Design review of a minibinder against the TonB C-terminal domain

The target was the C-terminal region of a Chitinophaga TonB protein.

Target sequence: MWIMESRNLAYPLTMKSLLTACLLLLGIQMGAFCQSGCATYYNFTEVPPKYPGEEMGIMKHAQDKILPLVSAFYKNVDLDPGNWITSLWATLYINKRGTVVDVDIPDDRVRGSLRQHLCDEFLKMKGWKPARQDSQPVCATYPYTIRCIRWQD

Starting binder sequence: QQELTAEEREFLEGMERLKEKNPEFYRAFMEMQAKKAKDDDDDDDKIEILFAADDNIQLYVLIRRKR

Predicted starting complex, target first:
């Protein structure tokens, strides 16, 4: 009972508590924006982003994580021209710390669970060395590309 | 006789150059491919899906009918 009465009498204190909470929330949001990412991304840099193991590391990632998803896609669709993806292109957005923070796959035939699973595997990549420009780490893109060839034989 | 497309021809030439220029990488890559092929379940599938690379480390997925 006494707590409820204190709340009623604490009407001015409740106002002060709400103002304090709002200021703390605003401060938290401001801090999150400062840590959230890059204003711009380089598409070409003196030193491009590099994955652990470089070419073989990319191959192993593609074999272990990407190929199963691509394989499932082609086994579940007709191979008509409307379903054919001539180039699976994923643009990885890699920040100054080497984190993949966004992925763009422009082909709209890559959709639904295929799109989500591909993006998830790219976002899980760890250990990238960031791109460098003028000896400084910069945010940059990485083109992750797989050509798809329909073989007649 | 069947004529290769320009894309198929460039791919085959790229694979040959990879084998010549980087035989260790080619061997490791082909071993990965062989292990993957053994893990495939292909009873009901009418197509084969192969993973490949050329000498520029461009990645390829080849899709063809079985047999």
């Amino acid at each position: 009972m006494w707590i409820m009465e204190s709340r009623n009498l604490a009407y001015p204190l409740t106002m002060k508590s709400l103002l304090t909470a709002c200021l703390l929330l605003l401060g938290i949001q401001m801090g999150a924006f400062c840590q959230s990412g890059c204003a711009t991304y380089y598409n070409f840099t003196e030193v491009p982003p590099k994955y652990p193991g470089e070419e073989m590391g990319i191959m192993k990632h593609a074999q272990d994580k990407i190929l199963p998803l691509v394989s499932a896609f082609y086994k579940n669709v007709d191979l008509d021209p409307g379903n054919w993806i001539t180039s699976l292109w994923a643009t990885l957005y890699i920040n100054k710390r080497g984190t993949v923070v966004d992925v763009d796959i422009p082909d709209d035939r890559v959709r639904g669970s295929l799109r989500q699973h591909l993006c998830d595997e790219f976002l899980k990549m760890k250990g990238w060395k960031p791109a460098r420009q003028d000896s400084q780490p910069v945010c940059a893109t990485y083109p992750y590309t797989i050509r798809c060839i329909r073989w007649q034989d | 006789q069947q004529e290769l497309t320009a894309e198929e021809r460039e791919f085959l030439e790229g694979m040959e150059r990879l084998k010549e220029k980087n035989p260790e990488f080619y061997r490791a890559f082909m071993e990965m491919q062989a292990k993957k092929a053994k893990d495939d379940d292909d009873d009901d599938d009418k197509i084969e899906i192969l993973f490949a690379a050329d000498d520029n480390i461009q990645l390829y997925v080849l899709i063809r009918r079985k047999r």

All structures and effects on binding described here were computed, not measured.

The first trial made the change V61G in the starting design, the initial template. Binder V61, in the second strand, lay against target L67 and I146 and formed backbone hydrogen bonds with R147 and I149. Predicted affinity was lower, and the variant had no reliable bound pose. Glycine's flexibility probably destabilized the strand that paired with the target.

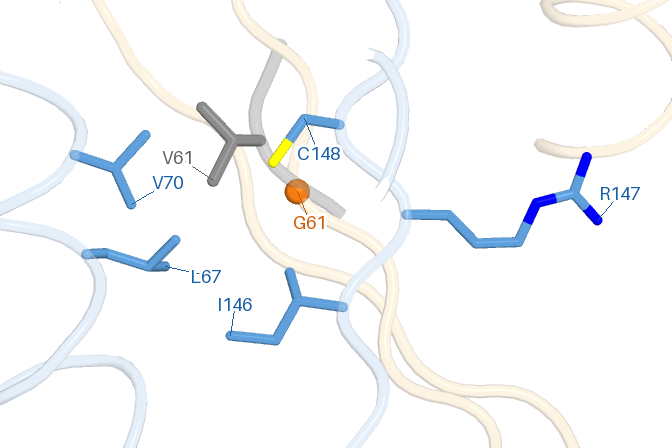
V61G, with the old side chain in gray, the new residue in orange, and target residues including L67, I146 and R147 in blue. These views use one predicted model apiece and draw its polar contacts as dashes; the description keeps to bonds found in a majority of the models.

Q33S shortened a glutamine in the binder's second helix that hydrogen-bonded to target Q63. Computed binding went down sharply. The complex could not be modelled with confidence, but serine may have been too short to reach Q63.

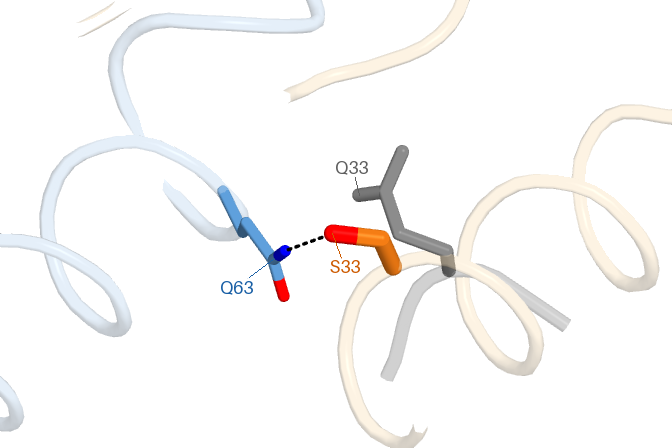
Q33S beside target Q63.

L59W/Y60E altered two neighbors in the second strand. Binder L59 touched target M59 and I146 and paired with the R147 backbone, while Y60 rested on target R147 and I149. Predicted affinity was much lower, and no dependable pose emerged. Tryptophan may have been too bulky, or glutamate a poor substitute for the aromatic ring; the trial could not separate these effects.

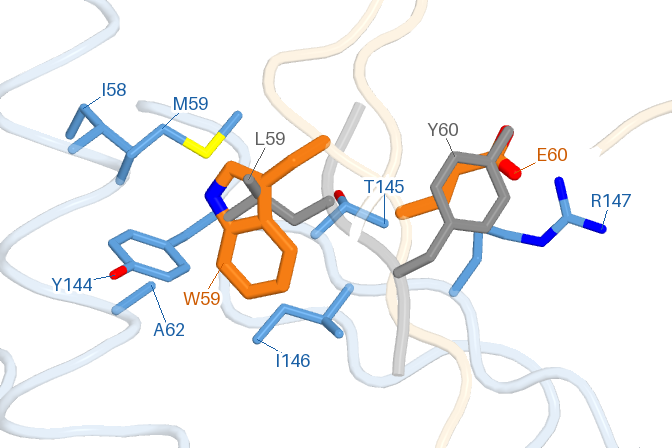
L59W/Y60E laid onto the template's pose, with target M59, I146 and R147.

L62W enlarged a leucine farther along that strand, which sat against target W151. The result was a steep drop in computed binding. The pose was uncertain, so crowding between the two tryptophans was only a possible explanation.

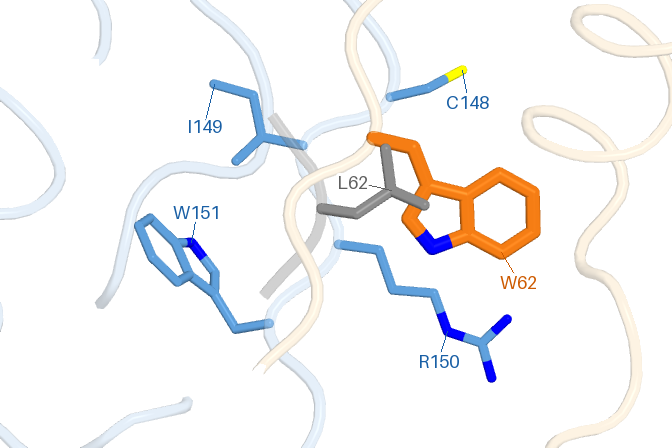
L62W near target I149 and W151.

I57F placed an aromatic ring near the start of the second strand, where isoleucine touched E55 and M59 of the target helix. Predicted affinity was higher, and this variant became the template. F57 lay against E55, and binder I47 gained a contact with target Y74. The flat ring may have covered the end of the helix better, though the contacts gave no clear explanation.

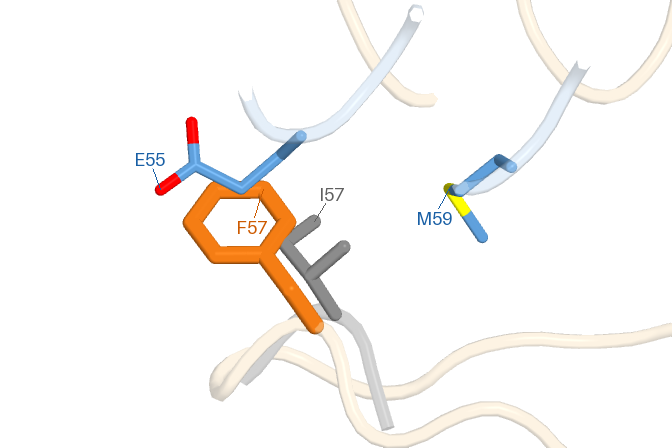
I57F with target E55 and M59.

L59M exchanged the binder's branched leucine, which contacted target M59 and I146, for a longer, flexible side chain. Computed binding went up substantially, and the change joined I57F in the template. The methionine kept those contacts and the backbone pairing with R147, and also reached target I58, A62 and Y144. It probably filled the hydrophobic pocket between the target's helix and strand more completely, outweighing the contacts that binder M32 lost with target M56 and Q63.

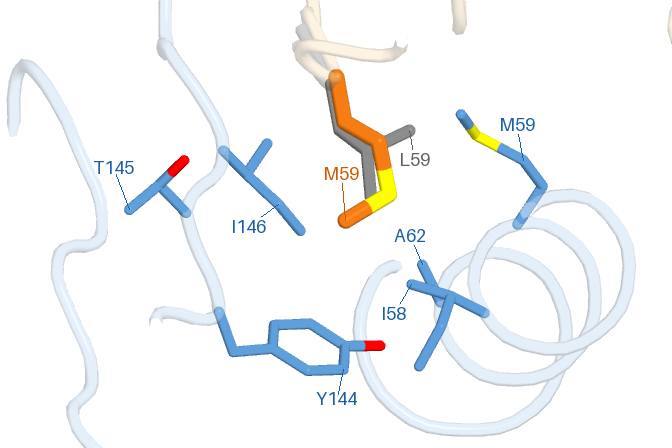
L59M among target I58, M59, A62, Y144 and I146.

F29A/Y60I replaced two binder aromatics: F29 in the second helix, which touched target M59, and Y60, which covered target R147 and I149. The pair had much lower predicted affinity. A29 scarcely reached target M59, binder F57 lost a contact with it as well, and I60 retained only I149. Poorer coverage of either the methionine or the arginine could have been responsible.

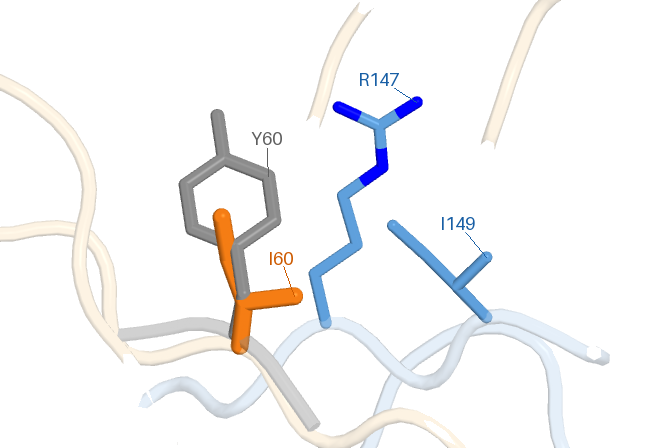
Y60I with target R147 and I149.

I47L/F51W modified the first strand. Binder I47 touched target K75, and F51 nestled against target M59, A62, Q63 and L67. Computed binding fell a long way. L47 contacted Y74 and K75, while W51 kept all its predecessor's partners except M59. The larger ring may have fitted the helix poorly, but its effect was not isolated from that of I47L.

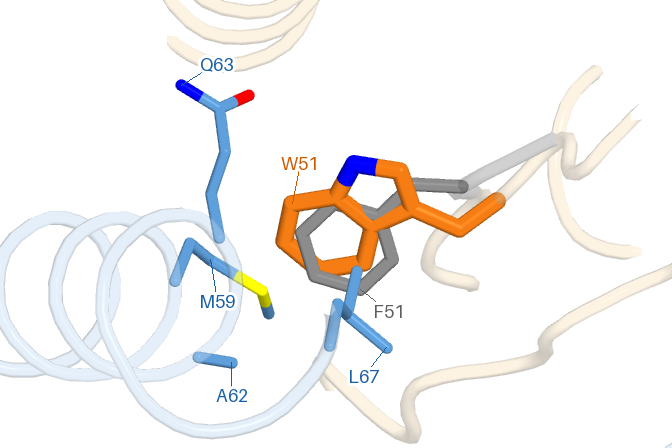
F51W against target M59, A62, Q63 and L67.

In A28F/Q58E, the binder's helical A28 had only grazed target M56, whereas Q58, in the second strand, had hydrogen-bonded to target T145, including its backbone, and leaned on R147. Predicted affinity was far lower, with no trustworthy pose. Glutamate lacks glutamine's hydrogen-bond donor, which may have mattered at T145, although the rigid ring at position 28 could also have interfered.

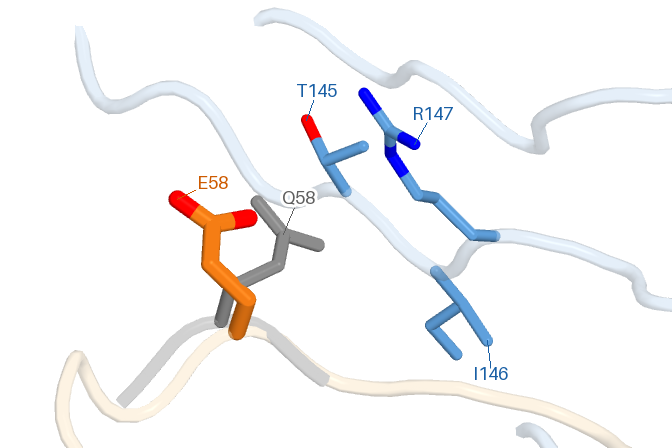
Q58E beside target T145, I146 and R147.

K36R/M59L replaced a lysine in the binder's second helix, which touched target Q63 and formed a salt bridge with D64, and restored leucine in the pocket lined by target I58, M59, A62, Y144 and I146. Computed binding went down markedly. R36 touched Q63 and L67 but made no salt bridge, and L59 no longer reached I58, A62 or Y144. Given the earlier result for L59M alone, the emptier pocket probably explained much of the loss.

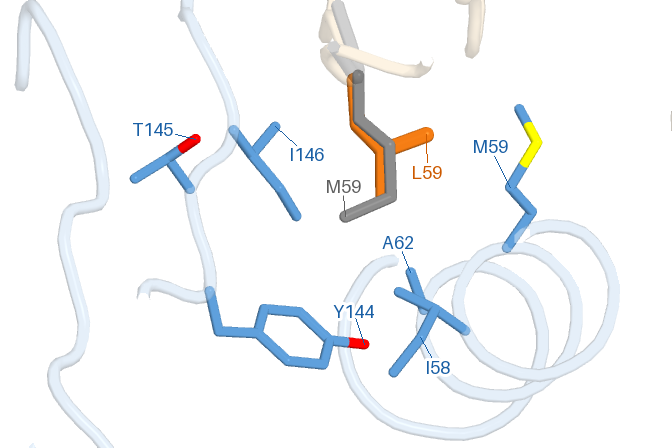
M59L with target I58, M59, A62, Y144 and I146.

K35E reversed a charge in the binder's second helix, at a position with no lasting target contact. Predicted affinity was essentially unchanged, so the template stayed as it was. E35 also remained clear of the target, which likely explained the tolerance.

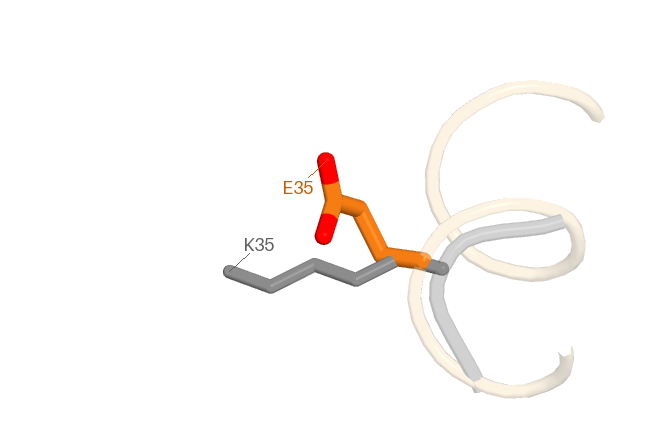
K35E, with no target residue close enough to be drawn.

L50R put a charged side chain in the first strand, where the binder's leucine had no consistent target partner. Computed binding held about level, and the change was not kept. R50 reached target W151 and binder R65 gained a hydrogen bond to the target V77 backbone, but these peripheral contacts apparently added little.

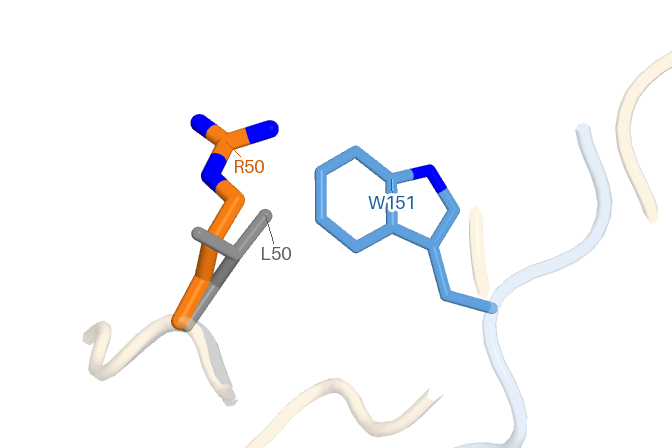
L50R next to target W151.

M59L/L62Y combined the return to leucine in the pocket around target I58, A62 and Y144 with a change at binder L62, then touching target I149 and W151. Predicted affinity came out much lower. Y62 kept both partners, while L59 again lost those three pocket contacts and binder E7 left target I149. The reversion was the likelier cause, although a cost from tyrosine could not be excluded.

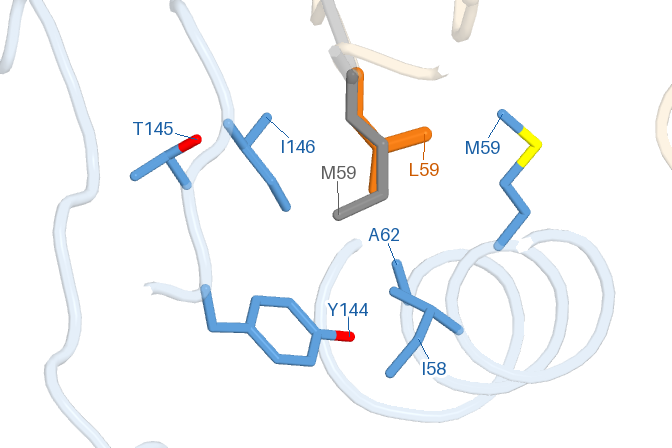
M59L beside target I58, M59, A62, Y144 and I146.

F11V/V61A shrank two binder side chains. F11, in the first helix, lay on target I149; V61 touched target L67 and I146 and paired with the backbone of R147 and I149. Computed binding went up, and both changes entered the template. V11 only brushed I149, and A61 kept just the backbone bonds, but binder E48 and L50 now met target W151, and binder I63 met C148. Less bulk may have let the binder settle closer, though neither change could be credited alone. Set against V61G, this suggested that position 61 needed backbone stability more than valine's packing.

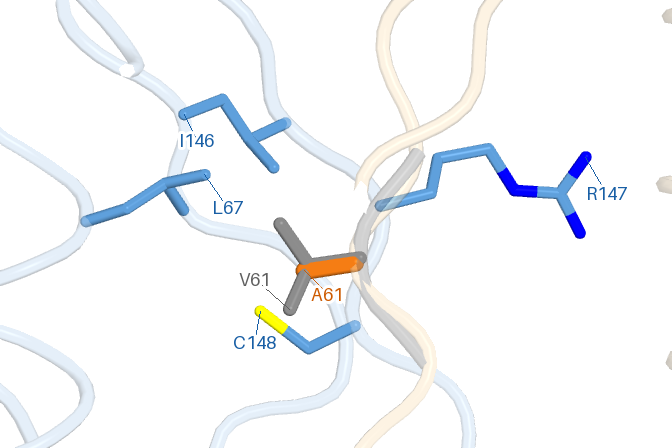
V61A with target L67, I146, R147 and C148.

T5S/K19R made conservative changes at binder T5, a loop residue touching target Q152, and K19, a first-helix residue without a stable contact. Predicted affinity hardly moved, and neither was retained. S5 only skimmed Q152 and R19 found no partner, suggesting that both positions were marginal to the interface.

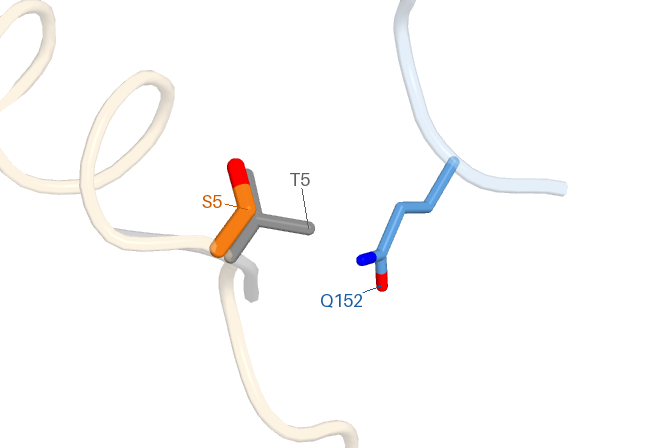
T5S near target Q152.

D43S removed a charge from the binder's acidic loop, at a residue making no regular contact with the target. Computed binding stayed about the same, and the template was unchanged. Serine made no contact either, so this charge was probably dispensable.

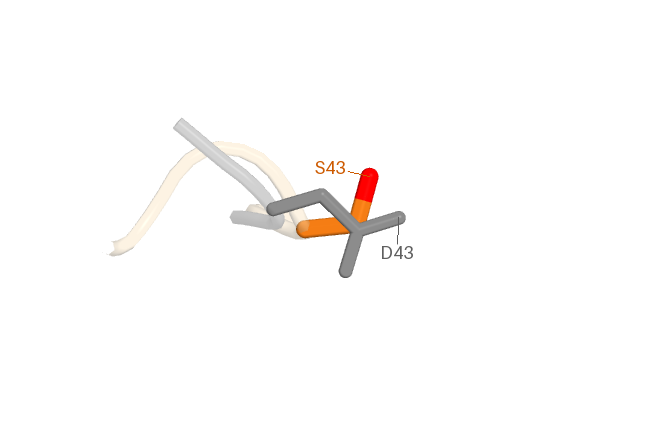
D43S, with no target residue near enough to show.

A28K/K46P changed binder A28, by then resting on target M56, and K46, a loop residue with no persistent contact. The variant roughly matched the template in predicted affinity and was not adopted. K28 still touched M56, P46 met target K75, and binder D45 gained a hydrogen bond to target S71. Position 28 thus seemed to have room for a long, flexible side chain, while the new loop contacts brought no net benefit.

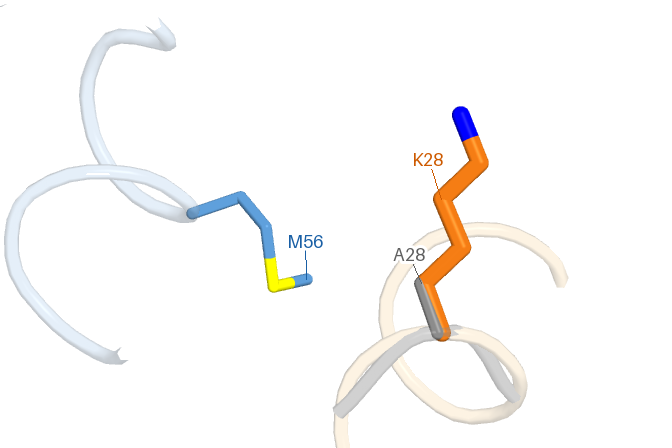
A28K beside target M56.

The best design was the last template, F11V/I57F/L59M/V61A, with much higher predicted affinity than the start and a confidently modelled interface.

Final binder sequence: QQELTAEEREVLEGMERLKEKNPEFYRAFMEMQAKKAKDDDDDDDKIEILFAADDNFQMYALIRRKR

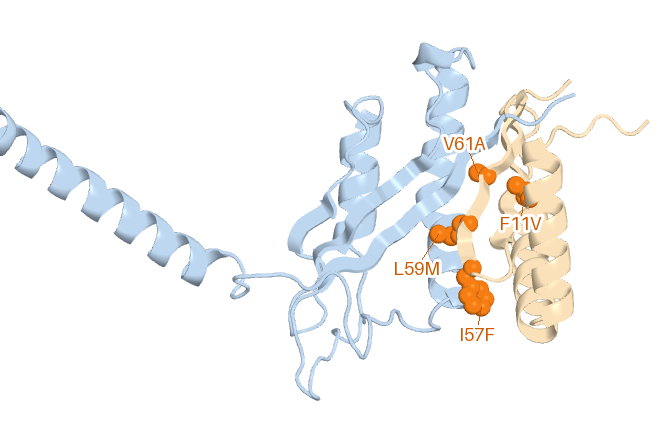
The final complex, with the target in pale blue, the binder in pale orange and the side chains that differ from the start as orange spheres.

Overall, the predictions favored a binder strand that paired with the backbone of target T145, R147, I149 and W151. The clearest preference was methionine at binder position 59, filling the pocket formed by target I58, M59, A62, Y144 and I146. Phenylalanine at binder 57 was favored against the target helix, which binder F25, F29, M32 and F51 also covered with hydrophobic side chains. Smaller residues at binder 11 and 61 were favored as a pair, and the best design kept Q33, Q58, Y60 and L62.

The predictions argued against glycine at binder 61, serine at 33, tryptophan at 62 and a return to leucine at 59. Tryptophan at 51 or 59, glutamate at 58, and loss of the rings at 29 or 60 were also suspect, though tested only alongside other changes. Changes at binder 5, 19, 35, 43, 46 and 50 were tolerated but offered no computed gain.